Shaping a nanobody against a nuclear transport factor 2 family protein

The starting design is a nanobody that sits against the helices of its target, a nuclear transport factor 2 family protein from Bacteroidota. Every complex here is a computed model, and every outcome is a prediction drawn from those models.

Target sequence: MNTTVEQILMHHLIAFGDNNLDEILKDYTPESVIMTPNGTVKGLTEIQGFFEDFFEAIPTGSAFSMQQKIIEGNVAYIAWASKSNSVEIPMGTDTFVFEGDKIQYHTVADYRL

Starting design: EVQLVESGGGLVQPGRSLTLSCAASGFTFNKVLMTWYRQAPGKQRELVAFIYRGMTYYADSVKGRFTISRDNAKNSIYLQMNSLRPEDTALYYCAAATARSLRDKDDYLYWGQGTQVTVSS

This is the structural model for those sequences.
């Protein structure tokens, strides 16, 4: 059902907003890949490190605004903005490619002021 | 000891509006995912909307017509239903959940008893 992709995306975003690594990692597998402007992150241990670094920039309580959400089949796209005490991100985007109820590929980029 | 009590249902004409309420007691309200589901006769229960710390979700069938909101001081959520259609006729349920519930429907914490909405001439 199409609701499975949207429900897992919402699970991912809620877990991210709570900085809940255990729930975030349930959305990935050992074969999952995150692709960023600085390179690729593959596997659960490396993905955990990616999110730990991201939480230092945008800890809980940071401002977060969802600007776009698009779902096409097994592909989801989001655009967002965020501001913390240390960084302002007027635009971030993510694309998620799902395989079943797991994220197989995840692209992410943001522009920081 | 935990209670979710829906109210505000009724019989309304197509095109009219209705506000549902769900009052919660017996748990810490402000960090829980709150949801509205509905079930029409002969159909499976479907997710209508949820709210979590200001983040909202709406099913495609109700986007632009329904608005979920919460009032932490009153431990309540609301569903403003505008431009009602006969296909919105259903028993509407309030439920409390966690992020885990979005991956496993059997993992919902609490359910209300439901309030009936009937949209007909």
């Amino acid at each position: 059902m199409n609701t499975t992709v949207e429900q897992i995306l919402m699970h991912h975003l809620i877990a991210f907003g709570d900085n809940n690594l255990d729930e975030i990692l349930k959305d990935y597998t050992p074969e999952s890949v995150i692709m960023t402007p600085n390179g690729t992150v593959k596997g659960l241990t490396e993905i955990q490190g990616f999110f730990e670094d991201f939480f230092e920039a945008i800890p809980t309580g940071s401002a977060f605004s969802m600007q776009q959400k698009i779902i096409e089949g097994n592909v989801a796209y989001i655009a967002w903005a965020s501001k913390s005490n240390s960084v302002e991100i007027p635009m971030g985007t993510d694309t998620f490619v799902f395989e079943g109820d797991k994220i197989q590929y995840h692209t992410v980029a943001d522009y920081r002021l | 000891e935990v209670q979710l009590v829906e109210s505000g249902g009724g019989l309304v004409q197509p095109g009219r509006s209705l506000t549902l309420s769900c009052a919660a007691s017996g748990f810490t309200f402000n960090k829980v995912l709150m949801t509205w589901y509905r079930q029409a006769p002969g159909k499976q229960r479907e997710l209508v909307a949820f709210i979590y710390r200001g983040m909202t979700y709406y099913a495609d069938s109700v986007k632009g017509r329904f608005t979920i909101s919460r009032d932490n001081a009153k431990n309540s959520i609301y569903l403003q239903m505008n431009s009602l259609r006969p296909e919105d006729t259903a028993l509407y349920y309030c439920a409390a959940a966690t992020a885990r519930s979005l991956r496993d429907k059997d993992d919902y914490l609490y359910w209300g008893q439901g309030t009936q909405v009937t949209v007909s001439s």

Residues are numbered sequentially along each chain, not by an antibody scheme, and all mutations are in the binder. Its three binding loops meet at the target's Ile14, through Leu33 of CDR1, Tyr52 of CDR2 and Ala99 of CDR3. The binder's Phe50 and Leu102 cover target Met10. Target Asp18 forms a hydrogen bond with binder Tyr52 and a salt bridge with binder Arg53, while binder Arg103 pairs with target Asp27 and Asp101.

What happens with tyrosine in place of Leu33, phenylalanine in place of Tyr52 and lysine in place of Tyr57? The trial is expected to hurt badly. The original residues touch target Ile14, Asp18 and Glu6, and phenylalanine lacks the hydroxyl for bonding to Asp18. The variant cannot be placed reliably, so the cause remains open.

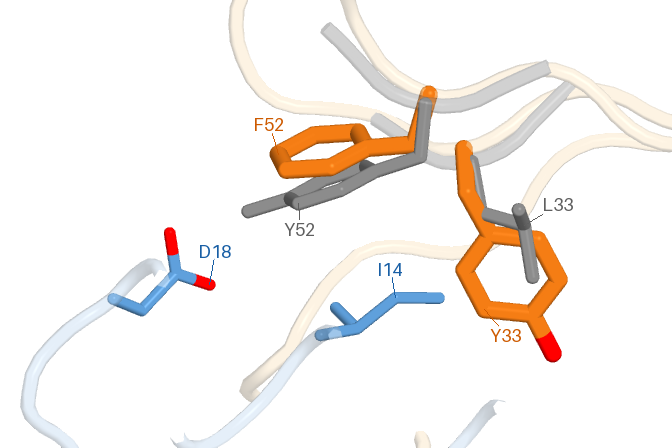
Phenylalanine in place of Tyr52 and tyrosine in place of Leu33 are overlaid on the earlier pose, with old side chains gray, new ones orange, and target Ile14 and Asp18 blue. In every panel, a dashed line is a polar contact in that particular model; only those that persist from model to model count as bonds in the text.

How about tryptophan in place of Phe50 and lysine in place of Tyr52? This pair is also expected to hurt greatly, and the start remains the running best. No dependable pose emerges. Tryptophan may crowd target Met10, and lysine, though complementary to target Asp18, has no ring to lay against Ile14.

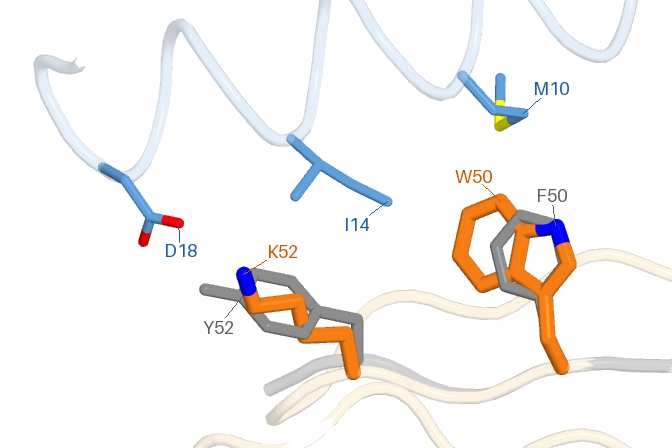
Lysine in place of Tyr52 and tryptophan in place of Phe50 are overlaid on the earlier pose near target Met10, Ile14 and Asp18.

What do asparagine in place of Asp106 and tyrosine in place of Asp107 do? They are expected to help greatly, and the variant becomes the running best. Neither CDR3 aspartate holds a steady contact. Now the pose shifts, Tyr107 rests on target Gln7, and binder Arg100 leaves the like charge of target Lys26, while Asn106 stays unengaged. New packing and less negative charge near an acidic surface may both contribute.

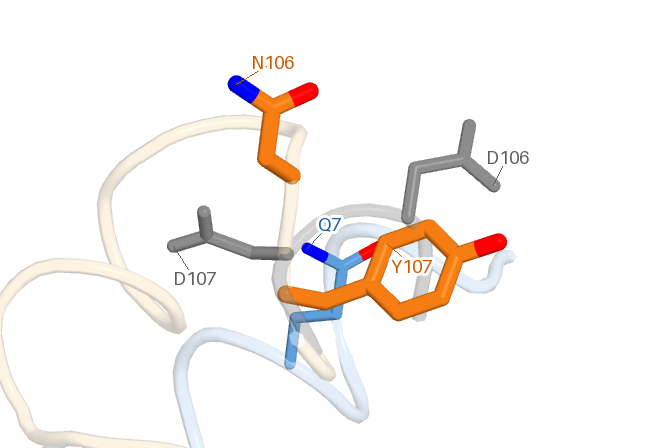
Tyrosine in place of Asp107 and asparagine in place of Asp106 appear with target Gln7, the old binder overlaid on the new pose.

What follows from glycine in place of Tyr52 and glutamate in place of Tyr57? Together they are expected to hurt severely. In the running best, the first ring meets target Ile14 and Asp18, and the second now lies on target Met66 and Lys69. Losing both plausibly removes too much packing, though the resulting pose is uncertain.

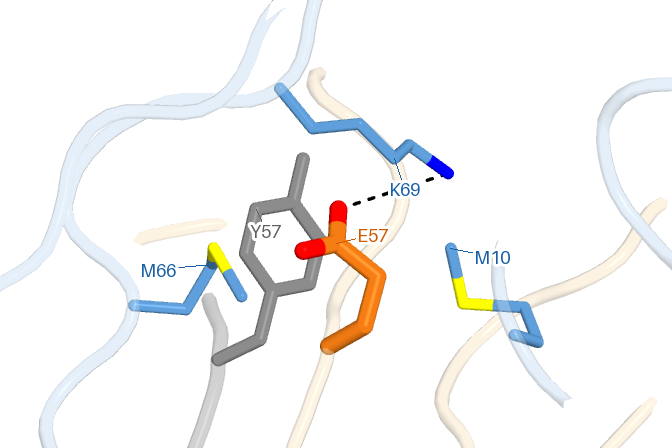
Glutamate in place of Tyr57 appears with target Met10, Met66 and Lys69.

How does arginine in place of Tyr52 fare alone? It is expected to hurt greatly. Arginine forms a salt bridge with target Asp18 but gives up tyrosine's packing on target Ile14, and binder Leu33 and Leu102 lose hydrophobic contacts too. Charge pairing appears to be a poor substitute for a ring that both packs and hydrogen-bonds.

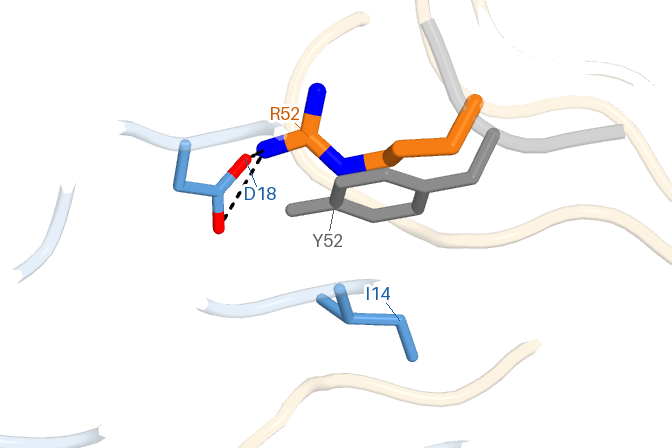
Arginine in place of Tyr52 appears with target Ile14 and Asp18.

What about serine in place of Phe29 and arginine in place of Ala99? These mutations are expected to hurt badly, and leave no trustworthy pose. Arginine may be too large where alanine fits against target Ile14. Phe29 has no lasting target contact, but may support the shape of CDR1.

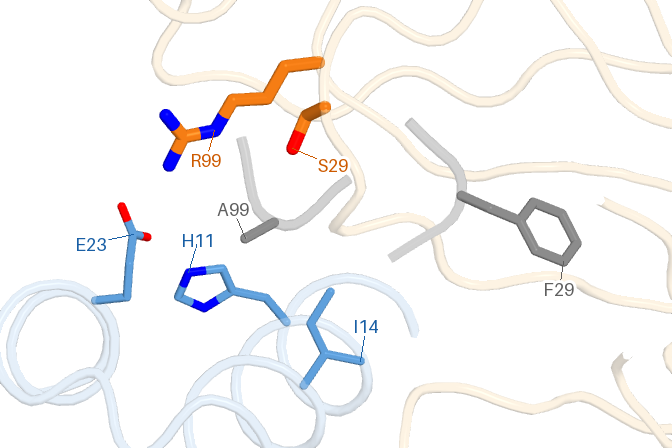
Arginine in place of Ala99 and serine in place of Phe29 are overlaid on the earlier pose with target His11, Ile14 and Glu23.

What does tryptophan in place of Thr98 bring? It is expected to hurt. This CDR3 threonine only grazes target Ile14, and the larger ring finds no steady partner. The contacts do not clearly explain the loss.

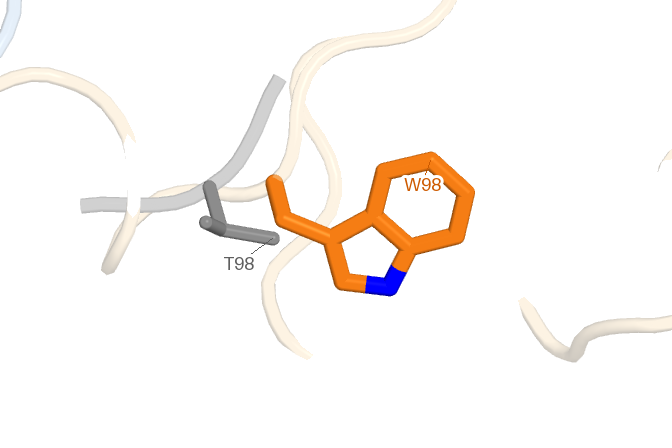
Tryptophan in place of Thr98 appears with no target residue close enough to draw.

How does serine in place of Asp104 compare? The mutation is expected to help, and is carried forward. Aspartate merely brushes target Gln7, whereas serine engages it through a backbone hydrogen bond. A small, neutral residue may let CDR3 settle closer.

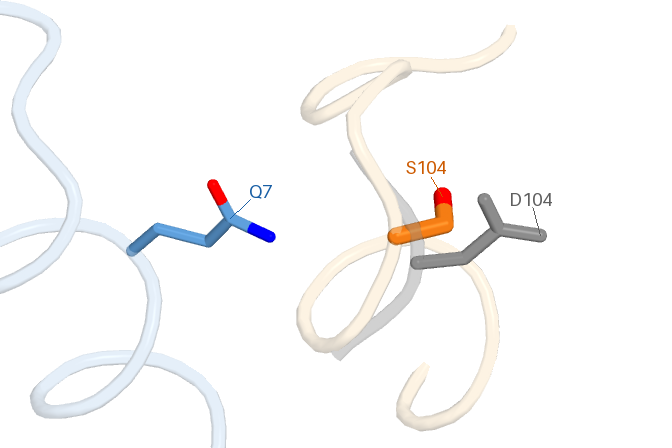
Serine in place of Asp104 appears with target Gln7.

What comes of isoleucine in place of Met55, leucine in place of Tyr58 and methionine in place of Leu109? The set is expected to help, and joins the running best. Isoleucine keeps methionine's contact with target Phe64 but releases Leu13 and Met66, while binder Phe50 gains target Leu13 and binder Tyr52 gains target Gly17. Leu58 has no steady contact, Met109 skims target Asn2, and binder Ser104 loses its hydrogen bond. CDR2 may fit better, but no single mutation can take the credit.

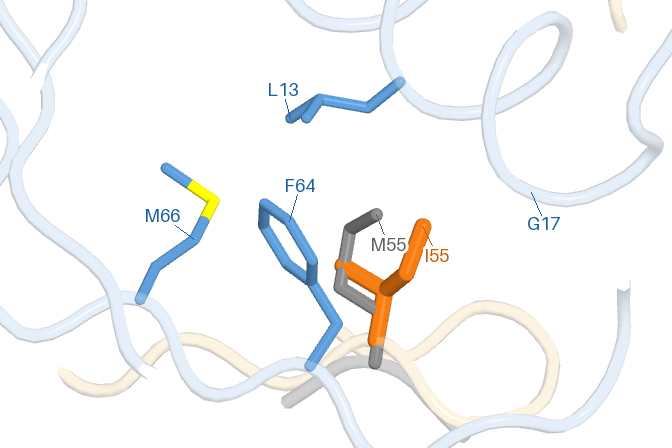
Isoleucine in place of Met55 appears with target Leu13, Gly17, Phe64 and Met66.

What about valine in place of Tyr52, leucine in place of Ile55 and threonine in place of Tyr107? This trial is expected to hurt greatly. Valine retains target Ile14 but loses Gly17 and the hydrogen bond to Asp18. Leucine adds target Leu13 and threonine still meets target Gln7, making valine the likeliest cause, though it is not isolated.

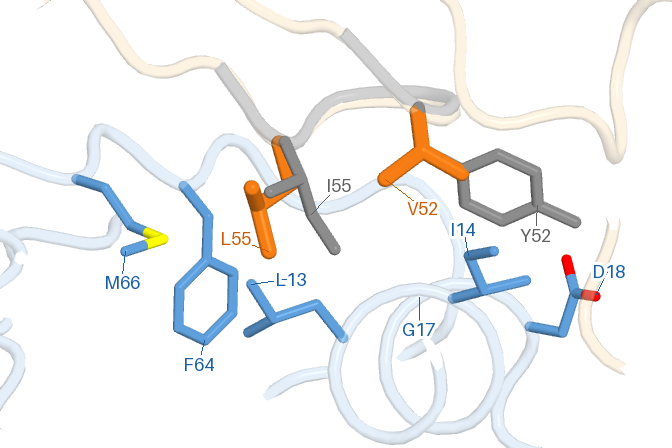
Valine in place of Tyr52 and leucine in place of Ile55 appear with target Leu13, Ile14, Asp18 and Phe64.

What happens with phenylalanine in place of Tyr57, proline in place of Ala99 and phenylalanine in place of Tyr108? The combination is expected to hurt badly. Phe57 keeps target Met66 and Lys69, position 99 trades target Glu23 for Ile14, and position 108 remains unengaged. These modest changes hardly explain the loss, although proline might strain CDR3.

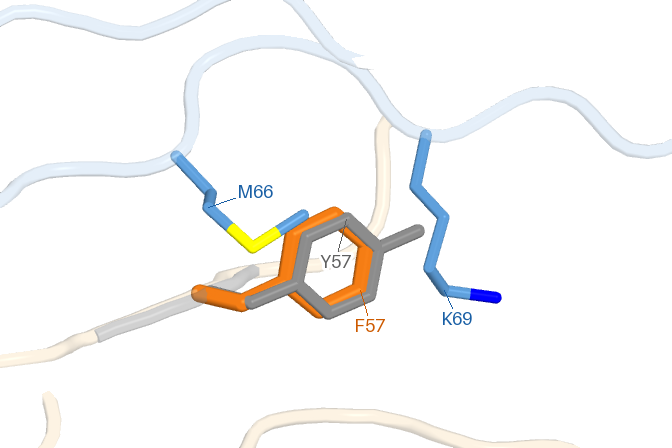
Phenylalanine in place of Tyr57 appears with target Met66 and Lys69.

How do glutamine in place of Arg53 and tyrosine in place of Arg103 fare? They are expected to hurt. Glutamine reduces the salt bridge with target Asp18 to a hydrogen bond. As the pose shifts, tyrosine abandons target Asp27 and Asp101, lying along His11, Ile14, Ala15 and Glu23 and bonding to Asp18. The new contacts apparently do not repay the lost charge pairs.

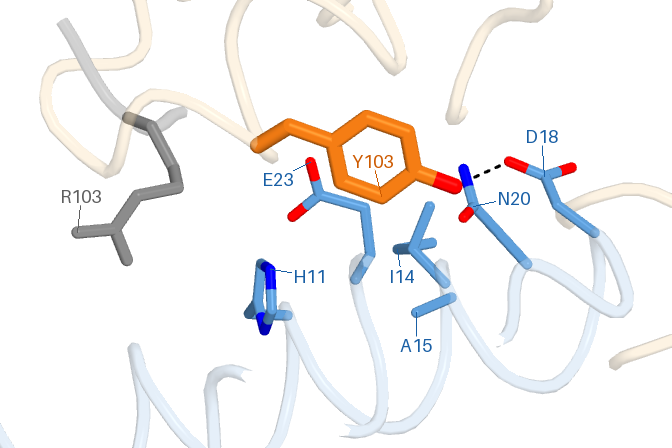
Tyrosine in place of Arg103 appears with target His11, Ile14, Asp18 and Glu23, the old binder overlaid on the new pose.

What results from proline in place of Tyr52, arginine in place of Ile55 and valine in place of Leu102? These are expected to hurt severely, with no convincing placement of the binder. The original side chains cover target Ile14, Phe64 and Met10, respectively, so the mutations may disturb several hydrophobic contacts at once.

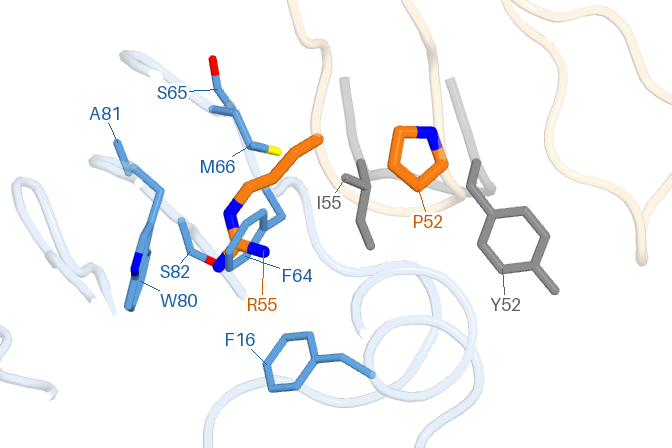
Arginine in place of Ile55 and proline in place of Tyr52 are overlaid on the earlier pose with target Phe16, Phe64, Met66 and Trp80.

What about tyrosine in place of Arg53, aspartate in place of Arg103 and alanine in place of Tyr107? Again the trial is expected to hurt greatly, and its pose is unreliable. Both salt-bridging arginines go, along with the ring on target Gln7. The new aspartate would probably be repelled by target Asp27 and Asp101.

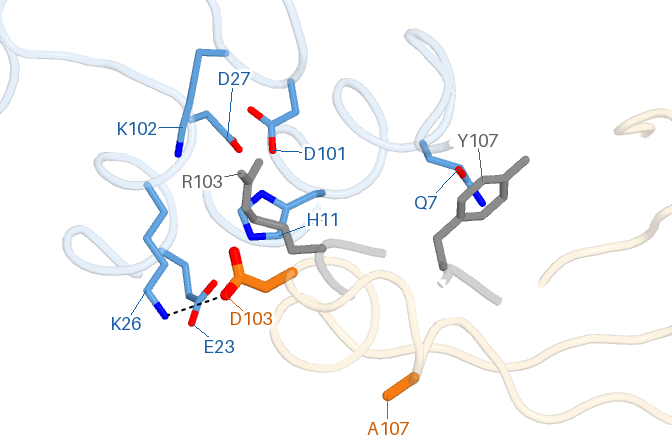
Aspartate in place of Arg103 and alanine in place of Tyr107 appear with target Gln7, Asp27 and Asp101.

What do tryptophan in place of Thr56 and isoleucine in place of Ala97 offer? The pair is expected to hurt. Tryptophan preserves the backbone hydrogen bonds to target Phe64 and Met66 and adds packing on Ser65. Position 97 loses a faint touch on target Ile14, and binder Phe50 leaves target Leu13, so the extra bulk may unsettle nearby packing.

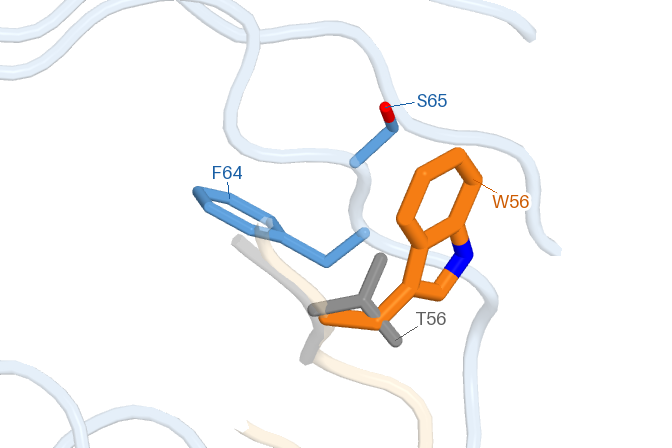
Tryptophan in place of Thr56 appears with target Phe64 and Ser65.

How about alanine in place of Lys31, phenylalanine in place of Ile55 and serine in place of Tyr107? This set is expected to hurt badly. Alanine drops a marginal contact with target Asp18, and serine scarcely reaches target Gln7. Phenylalanine adds target Gly17, while binder Phe50, Tyr52 and Arg53 lose target Leu13, Gly17 and Thr60, respectively. The ring may be displacing its neighbours.

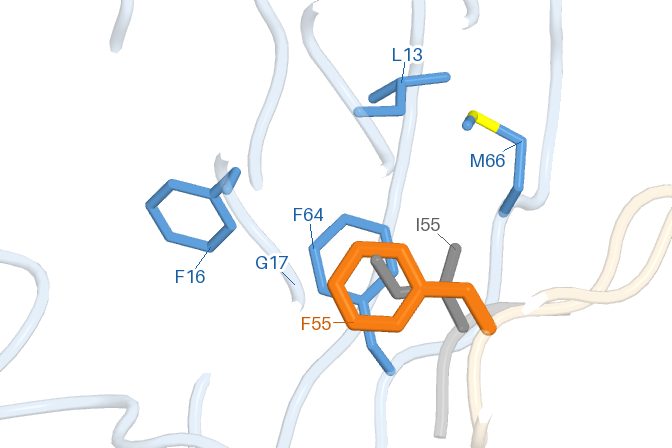
Phenylalanine in place of Ile55 appears with target Leu13, Gly17 and Phe64.

What does arginine in place of Tyr107 do? It is expected to make little difference, so tyrosine stays. Arginine keeps target Gln7, adds Ile8 and forms a salt bridge with Asp101, but binder Leu102 loses its backbone hydrogen bond to target Gln7. Gains and losses may cancel.

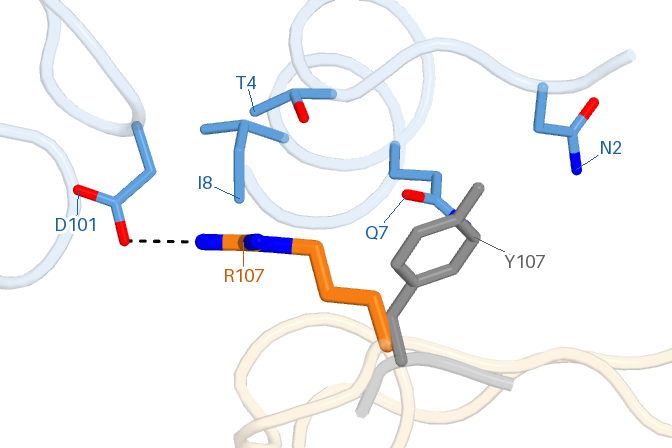
Arginine in place of Tyr107 appears with target Gln7, Ile8 and Asp101.

The overall best design comes from the ninth trial and carries Ile55, Leu58, Ser104, Asn106, Tyr107 and Met109. Together these mutations are expected to help greatly relative to the start, and the interface is modelled with confidence.

Final design: EVQLVESGGGLVQPGRSLTLSCAASGFTFNKVLMTWYRQAPGKQRELVAFIYRGITYLADSVKGRFTISRDNAKNSIYLQMNSLRPEDTALYYCAAATARSLRSKNYYMYWGQGTQVTVSS

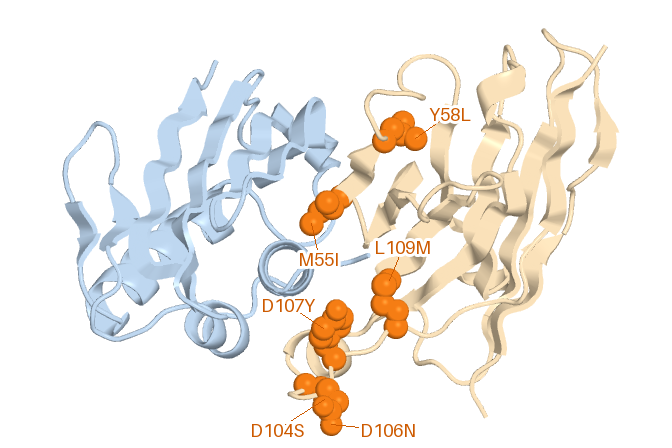
The final complex has the target pale blue, the binder pale orange, and side chains that differ from the start as orange spheres.

What, then, does this target want from a binder? The predictions favor hydrophobic cover for its Met10, Leu13 and Ile14, supplied by binder Leu33, Phe50, Tyr52 and Leu102. Tyr52 also bonds to target Asp18, and every variant replacing it fares far worse, though only arginine is tested alone. Arginines at binder positions 53 and 103 suit the target's aspartates. Along the target's strand, binder Gly54 and Thr56 supply backbone hydrogen bonds, while a compact Ile55 and an aromatic Tyr57 cover target Phe64 and Met66.

In CDR3, the predictions favor neutral residues over aspartate at positions 104 and 106, and tyrosine or arginine at 107 against target Gln7. They argue against removing the binder's Tyr52 or its salt bridges, and against adding bulk at positions 97 to 99, although much of that evidence comes from combined mutations.